The target, a DeoR family transcriptional regulator from Prevotella: MGNFNERQAQIIKLFADEPTAMVTIKDLEVKFGVSPTTAKSDIIGLLGENIVSEISLNKVKRAYIKGDGLDELLSKA

The starting binder, a 125-residue nanobody: EVQLVESGGGLVQPGGSLRLSCAASRFDISTYDLYWVRQAPGKGLEWVSEINAKGDTTKYPDSVKGRFTISRDNAKNTLYLQMNSLRPEDTAVYYCAAEGPAPDGGLFGAVTNYRGQGTLVTVSS

In silico complex, binder last:
Amino acid sequence: MGNFNERQAQIIKLFADEPTAMVTIKDLEVKFGVSPTTAKSDIIGLLGENIVSEISLNKVKRAYIKGDGLDELLSKA
Amino acid sequence: EVQLVESGGGLVQPGGSLRLSCAASRFDISTYDLYWVRQAPGKGLEWVSEINAKGDTTKYPDSVKGRFTISRDNAKNTLYLQMNSLRPEDTAVYYCAAEGPAPDGGLFGAVTNYRGQGTLVTVSS
Repeated sequence: MGNFNERQAQIIKLFADEPTAMVTIKDLEVKFGVSPTTAKSDIIGLLGENIVSEISLNKVKRAYIKGDGLDELLSKA
Repeated sequence: EVQLVESGGGLVQPGGSLRLSCAASRFDISTYDLYWVRQAPGKGLEWVSEINAKGDTTKYPDSVKGRFTISRDNAKNTLYLQMNSLRPEDTAVYYCAAEGPAPDGGLFGAVTNYRGQGTLVTVSS
């Protein structure tokens, strides 16, 4: 439901503050100093709650944008 | 605040052409890799084209290759997509996206990666 770790909370805040932002797994690795596996795990949790959505930038590269569930999370829990 | 604003969408018959524009404000696209993506009704976002920051490498999925051409004009801070030989399956909202180098000390390289609000392209007889 709304049990997010500190890194996930910062990702939620990023999209709340900058709704048009787009992030990659590499962005998360660099910013949090975590492995790709940890960054993927964090984003998978947010995908599962529709807080973020996945976008394909090319055949192999993925990025993440604000999901439909974010506004609901922030204003009505 | 940073904005990407798409324009040039509209209604066109199959076989027709459209040119989309994506104007950037409050950041310089010259160091950014740029992308077009689209969302057809009831579907997820799908990549359509990529042009690197130098402007010397472009990429397309097979579904649009040969019909769509991405280009950039850094002096006008604008990205373009020329769409020829349009088909009904190209109907979608088209978005531009920008992926830049991380700024010094920024969280996430934050707000250096952006997506616009979209422009609707409808291909229908």

The site combined the target's strand residues A21 to V23, E54 to S56 and I65 with neighbouring loops and helical residues such as L14 and D27. Every structure and outcome here came from a model's prediction, and none from an experiment. Numbering is sequential along each chain, not by an antibody scheme, and residues belong to the binder unless marked as the target's.

At the start, framework residues V37, L45 and W47 covered target I55 to K59, helped by Y35 in CDR1 and E50 in CDR2. N113 in CDR3 and R115 just beyond it made backbone hydrogen bonds to target M22 and T20. Each mutant was built from and compared with the baseline, the best design up to that point.

Predicted binding after F108G and A110G was on par with the baseline's. F108 in CDR3 had rested against target Q10, L14, K31 and F32, whereas glycine only grazed target K31. Position 110 had no steady contact either way, and V111 picked up target L14. The ring's original contacts seemed dispensable, but neither swap was kept.

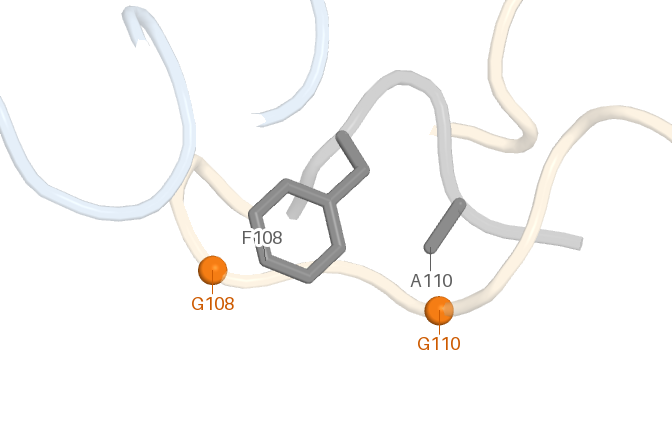
F108G and A110G, old binder overlaid on the new pose, with old side chains gray and new ones orange; target residues, blue in close-ups, are too distant to appear here. The close-ups each come from a single predicted structure, whose polar contacts are dashed; the text counts only contacts that most of the models share.

Predicted binding to the target after A110G alone: unchanged, tentatively. The alanine had no lasting contact, and the mutant could not be placed on the target with confidence. The baseline stood.

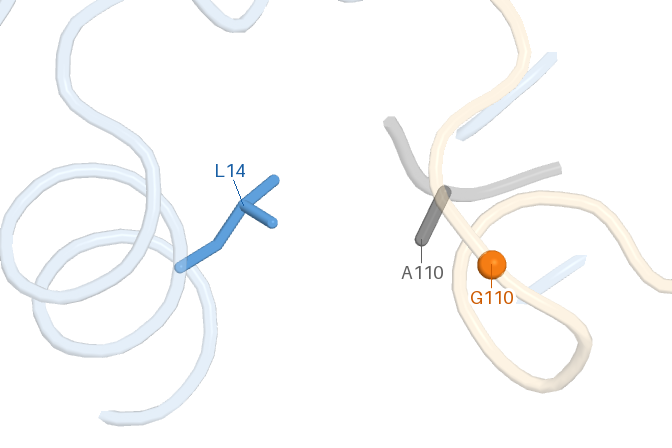
A110G, with target L14.

The T112S mutant was predicted to be as good a binder as the baseline. Neither threonine nor serine held a steady contact at this CDR3 position, so losing a methyl group apparently mattered little here. Threonine stayed.

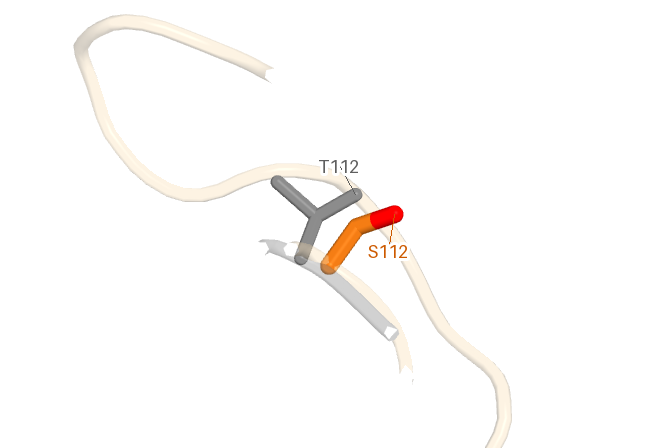
T112S, with no target residue near enough to draw.

The I29L and G55S mutant — no gain, no loss in predicted binding. These positions, in CDR1 and CDR2 respectively, did not engage the target before or after, and both swaps were set aside.

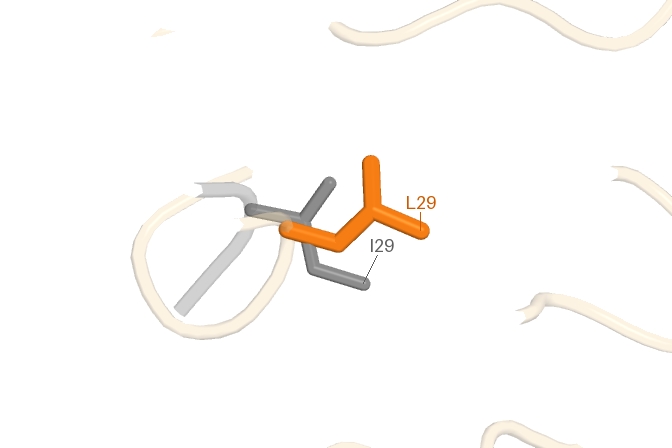
I29L, with no target residue in drawing range.

So here was the deal with Y35E: it was predicted to bind the target worse. The tyrosine had lain against target L57, and the mutant had no reliable pose. A charged carboxylate was plausibly a poor replacement for an aromatic ring beside a leucine. Y35 was retained.

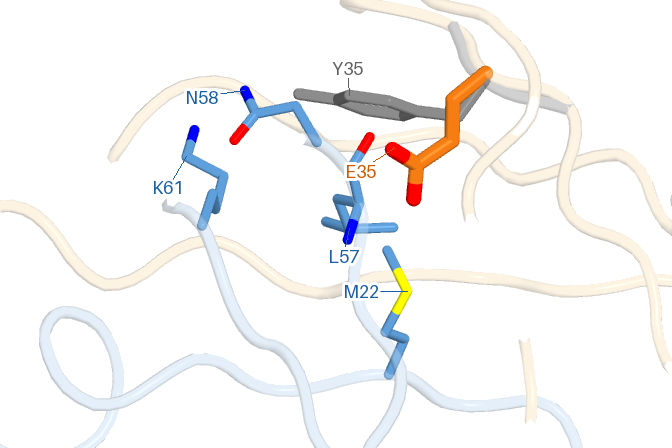
Y35E overlaid on the earlier pose, with target M22, L57, N58 and K61.

Predicted binding after E99L was better than the baseline's. E99 in CDR3 had both leaned on target K61 and formed a salt bridge with it, and leucine kept only the packing. A salt bridge does not always repay the cost of stripping water from a charge, so a nonpolar side chain may have suited this spot better. L99 entered the baseline.

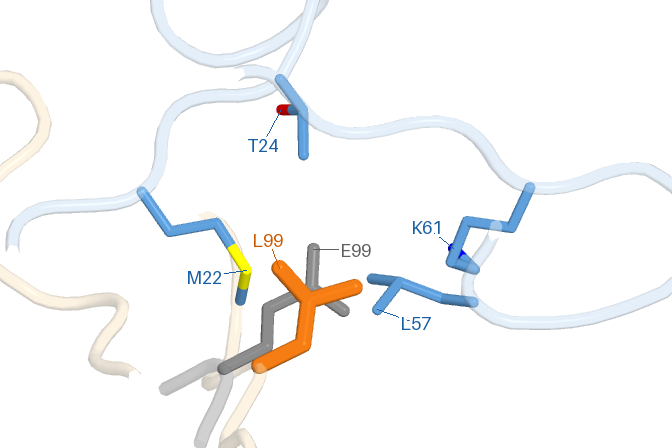
E99L, with target M22, T24, L57 and K61.

Computed binding after N113G and Y114L: improved. N113 had packed against target M22, hydrogen-bonded to its backbone and bonded to target D27 as well. Glycine kept only the backbone-to-backbone bond with target M22. Position 114 brushed the stretch around target T20 both before and after, while L99 gained contact with target T24. Less bulk may have let CDR3 settle more comfortably, though the two swaps were not separated here. Both were carried forward.

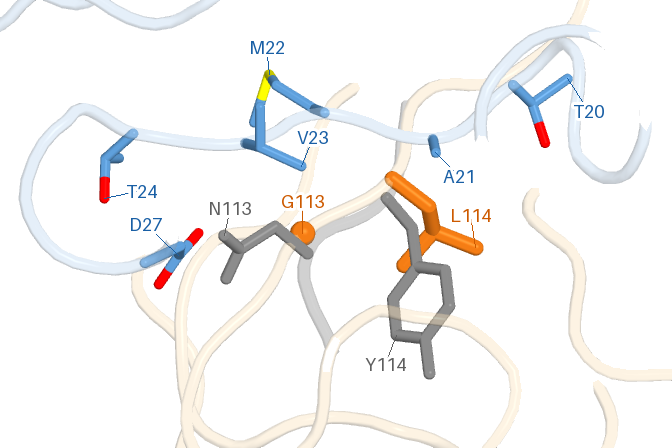
N113G and Y114L, with target T20 to T24 and D27.

The A102T and T112S mutant was a better predicted binder than the baseline. Position 102 in CDR3 stayed without a steady partner. T112 had by now been skimming target M22, V23 and D27, and serine bonded to target D27 through both backbone and side chain. V111 also gained target L14 and V23. T112S had been neutral earlier, so the intervening swaps may have positioned it for these bonds, although a contribution from A102T could not be excluded. Both joined the baseline.

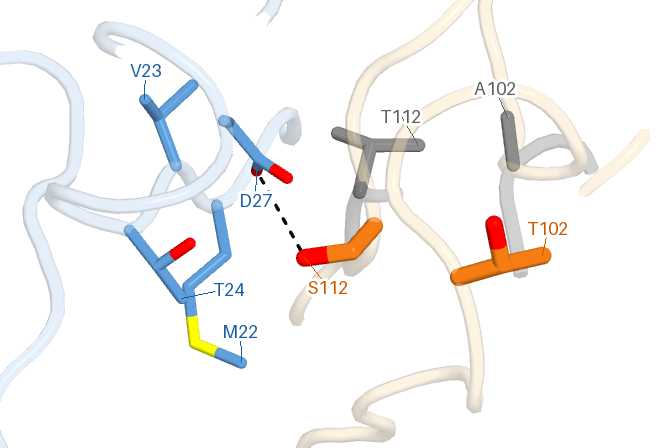
T112S and A102T, with target M22, V23, T24 and D27.

The S112K and L114I mutant — dropped; predicted to bind far worse. Lysine lay against target D27 but made neither of serine's hydrogen bonds, nor a salt bridge. I114 turned a glancing contact into packing on target T20, and V111 lost target L14. The missing hydrogen bonds were a likely cause, but isoleucine could have shared the blame.

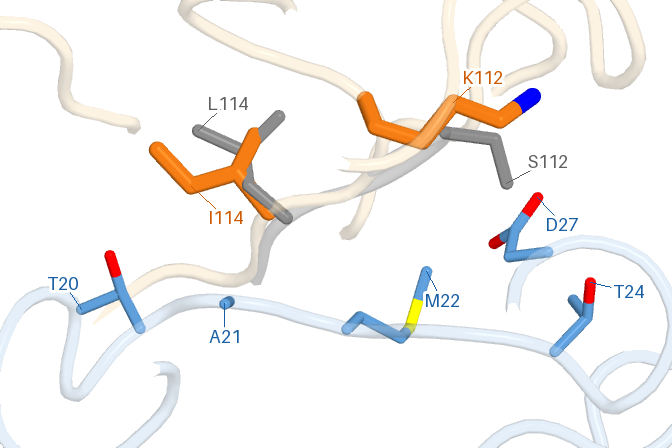
S112K and L114I, with target T20, A21, M22, T24 and D27.

So here was the deal with A110G on this baseline: it was predicted to bind better. Alanine and glycine both just grazed target D27, so the contacts did not explain the gain. Glycine's backbone freedom may have helped the remodelled loop in a way it had not helped the original. G110 was kept.

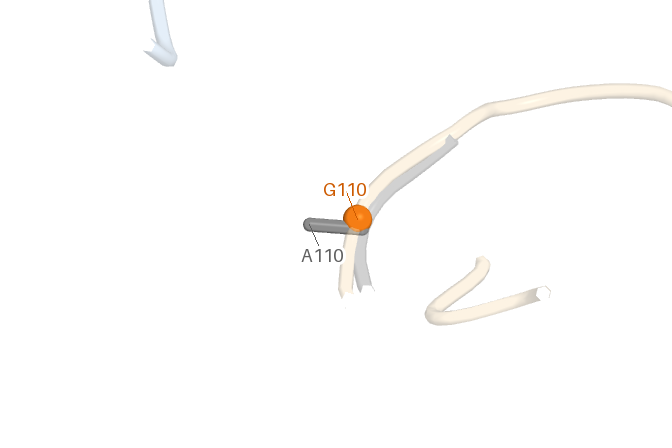
A110G, with no target residue close enough to show.

Modelled binding after G113A was far worse than the baseline's. The backbone hydrogen bond to target M22 gave way to a faint touch, and F108 lost the contact it had by then made with target E18. That one methyl group cost so much suggested either a tight fit or a backbone shape best suited to glycine. G113 stayed.

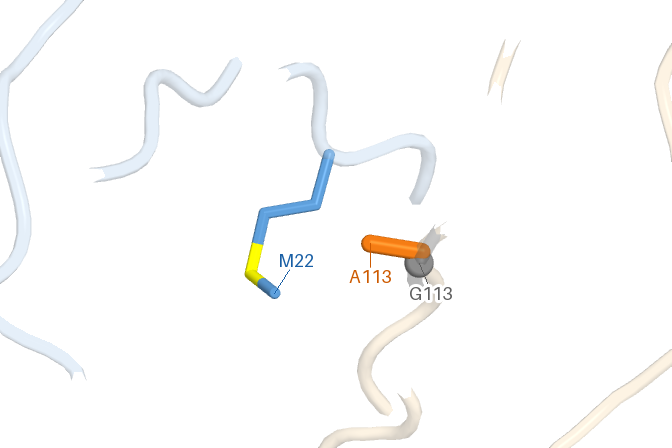
G113A, with target M22.

Predicted binding after E50L: sharply reduced. In the baseline, E50 hydrogen-bonded to target N58 and formed a salt bridge with target K61. The mutant's pose was uncertain, but a leucine side chain can make neither interaction. The exchange that had helped at 99 probably removed a needed polar partner here, and it was discarded.

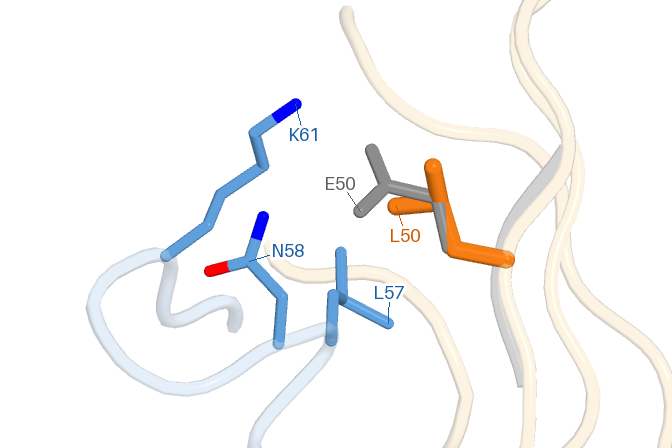
E50L overlaid on the earlier pose, with target L57, N58 and K61.

The A98R and T102N mutant was predicted to be a far worse binder than the baseline. Direct contacts did not show why: position 98 in CDR3 still only brushed target M22, and 102 still had no partner. Elsewhere, D33 in CDR1 lost a salt bridge to target K61, L99 traded target M22 for target L57, F108 traded target E18 for target L14, and L45 gained target I65. The bulky arginine may have rearranged the loop, but it was not tested alone. Neither swap was kept.

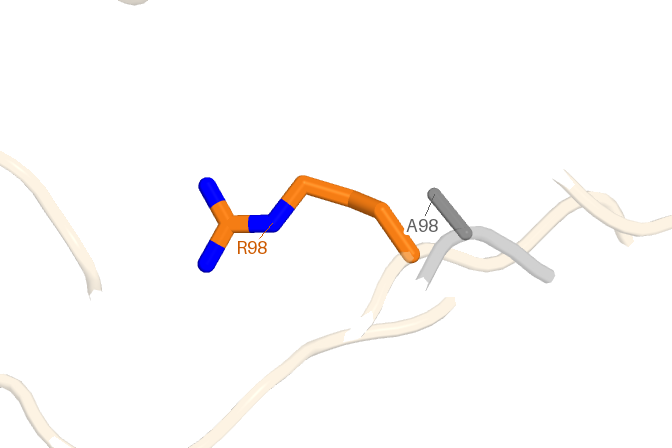
A98R, with no target residue near enough to draw.

The S112N and G113L mutant — dropped; expected to bind far worse. N112 lost both hydrogen bonds to target D27, and L113 lost the backbone bond to target M22, merely skimming target T20. The D33 salt bridge went too, as did L99's contact with target M22 and F108's with target E18. The larger pair appeared to have pried two adjacent anchors loose.

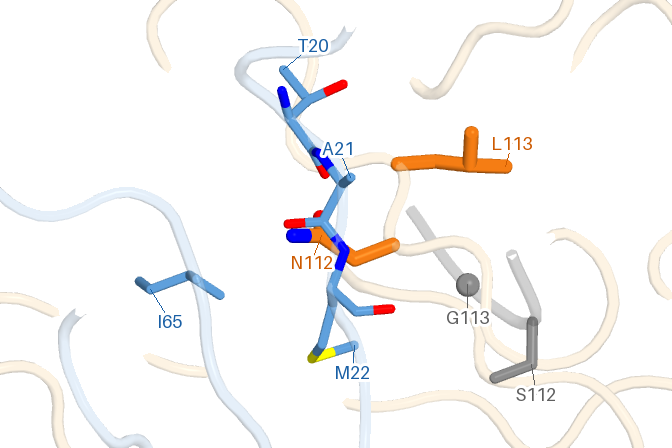
G113L and S112N, old binder overlaid on the new pose, with target T20, A21, M22 and I65.

So here was the deal with T102K and G113N: the mutant was predicted to bind worse. K102, like threonine, found no steady partner. N113 kept the backbone bond, adding packing on target M22 and a hydrogen bond to target D27. D104, G105 and L107 reached target V30, D27 and L14, respectively. Against that, D33 lost target K61, L99 lost target T24 and F108 lost target E18. The new contacts apparently did not make up for those displaced, and the baseline stood.

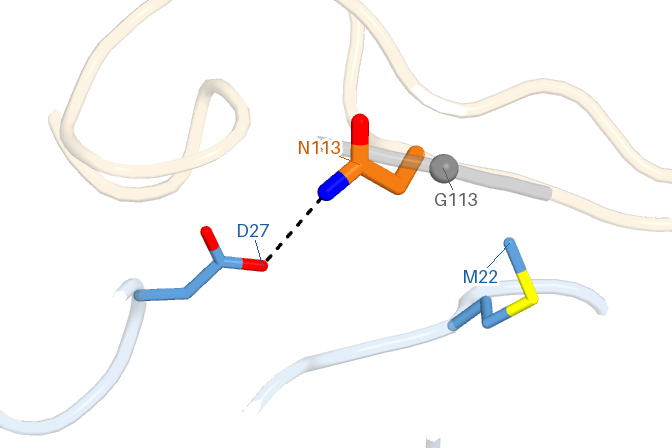
G113N, with target M22 and D27.

Computed binding after S112R and G113A was far worse than the baseline's. Arginine replaced serine's two hydrogen bonds with a salt bridge to target D27, and this time alanine kept the backbone bond to target M22 and packed against it. W47 gained target K59 and F108 moved from target E18 to target L14 and K31, while L99 lost target M22 and V111 lost target L14. Charge pairing did not rescue a design carrying A113, and the backbone bond alone seemed insufficient. Both swaps were discarded.

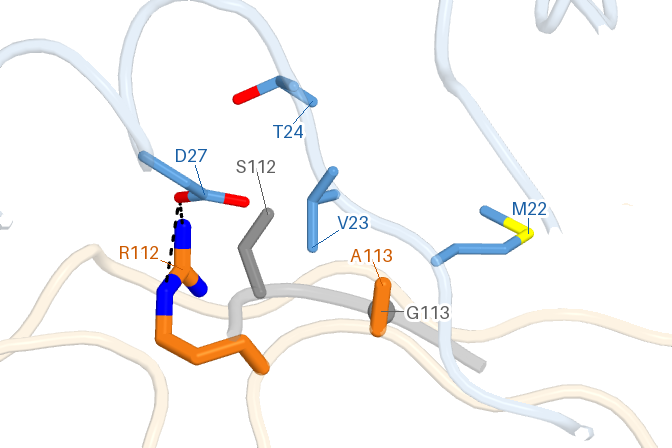
S112R and G113A, with target M22, V23, T24 and D27.

Predicted binding after L99E and G113N: greatly reduced. These reversions restored the E99 salt bridge to target K61 and N113's extra bonds to target M22 and D27. However, position 99 left target M22, D33 lost its own bridge to target K61, V37 lost target I55 and V111 lost target L14. With D33 and E50 already serving that lysine, a third acid may only have competed with them. The baseline was unchanged.

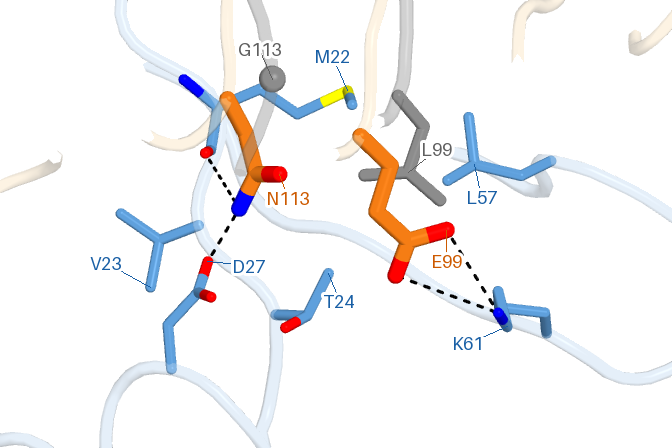
G113N and L99E, with target M22, V23, T24, D27, L57 and K61.

The G113I and L114H mutant was a far worse predicted binder than the baseline. I113 lost the backbone bond and only glanced off target T20 to M22, while H114 kept just a light touch on target T20. The pose shifted: W47 lost target S56, V111 lost target L14, and F108 exchanged target E18 for target K31. This fitted the other replacements of G113, although histidine's share was unknown. Neither swap was kept.

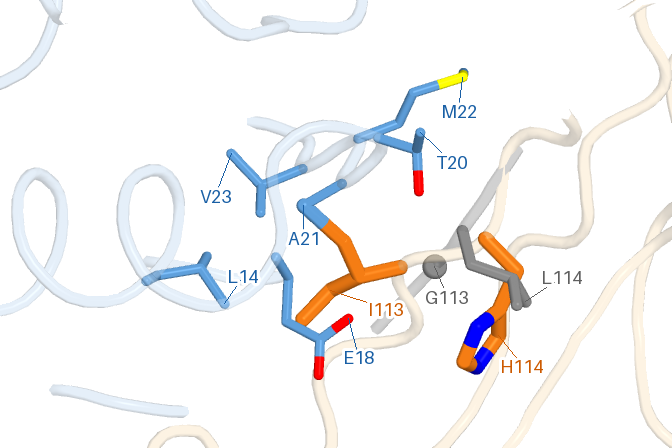
G113I and L114H, old binder overlaid on the new pose, with target L14, E18 and T20 to V23.

The best design overall carried E99L, A102T, A110G, T112S, N113G and Y114L. It was predicted to bind far better than the starting nanobody, with a confidently modelled interface.

Its sequence: EVQLVESGGGLVQPGGSLRLSCAASRFDISTYDLYWVRQAPGKGLEWVSEINAKGDTTKYPDSVKGRFTISRDNAKNTLYLQMNSLRPEDTAVYYCAALGPTPDGGLFGGVSGLRGQGTLVTVSS

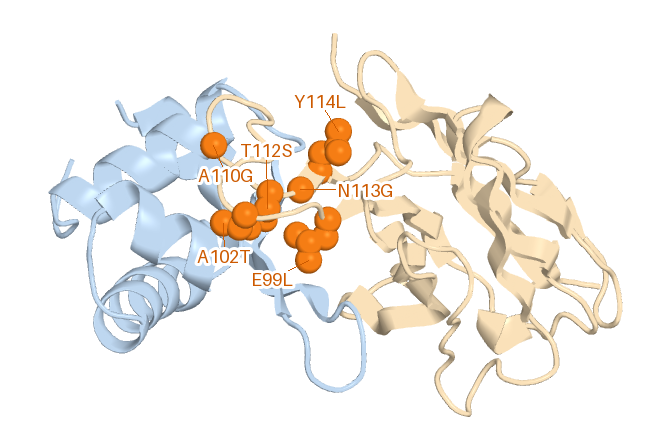
The final complex, target pale blue and binder pale orange, with side chains that differ from the start as orange spheres.

The predictions favored a binder that gripped two patches. On the first, nonpolar V37 and L45 and aromatic Y35 and W47 covered target I55 to N58, while acidic D33 and E50 paired with target K61. On the second, A97 and L99 lay against target M22, with leucine preferred over glutamate at 99, and V111 covered target L14 and V23. A small hydroxyl-bearing serine at 112 bonded to target D27, and the backbones of G113 and R115 bonded to target M22 and T20. Glycine at 110 helped only after other CDR3 swaps were in place, so a neutral swap was worth revisiting.

The predictions disfavored an acid at 35, leucine in place of the acid at 50, and every mutant that replaced G113. Larger residues at 112 and arginine at 98 also looked best avoided, though they were tried only alongside other swaps. Along the target's M22 strand, small residues and backbone hydrogen bonds fared better than added side-chain contacts.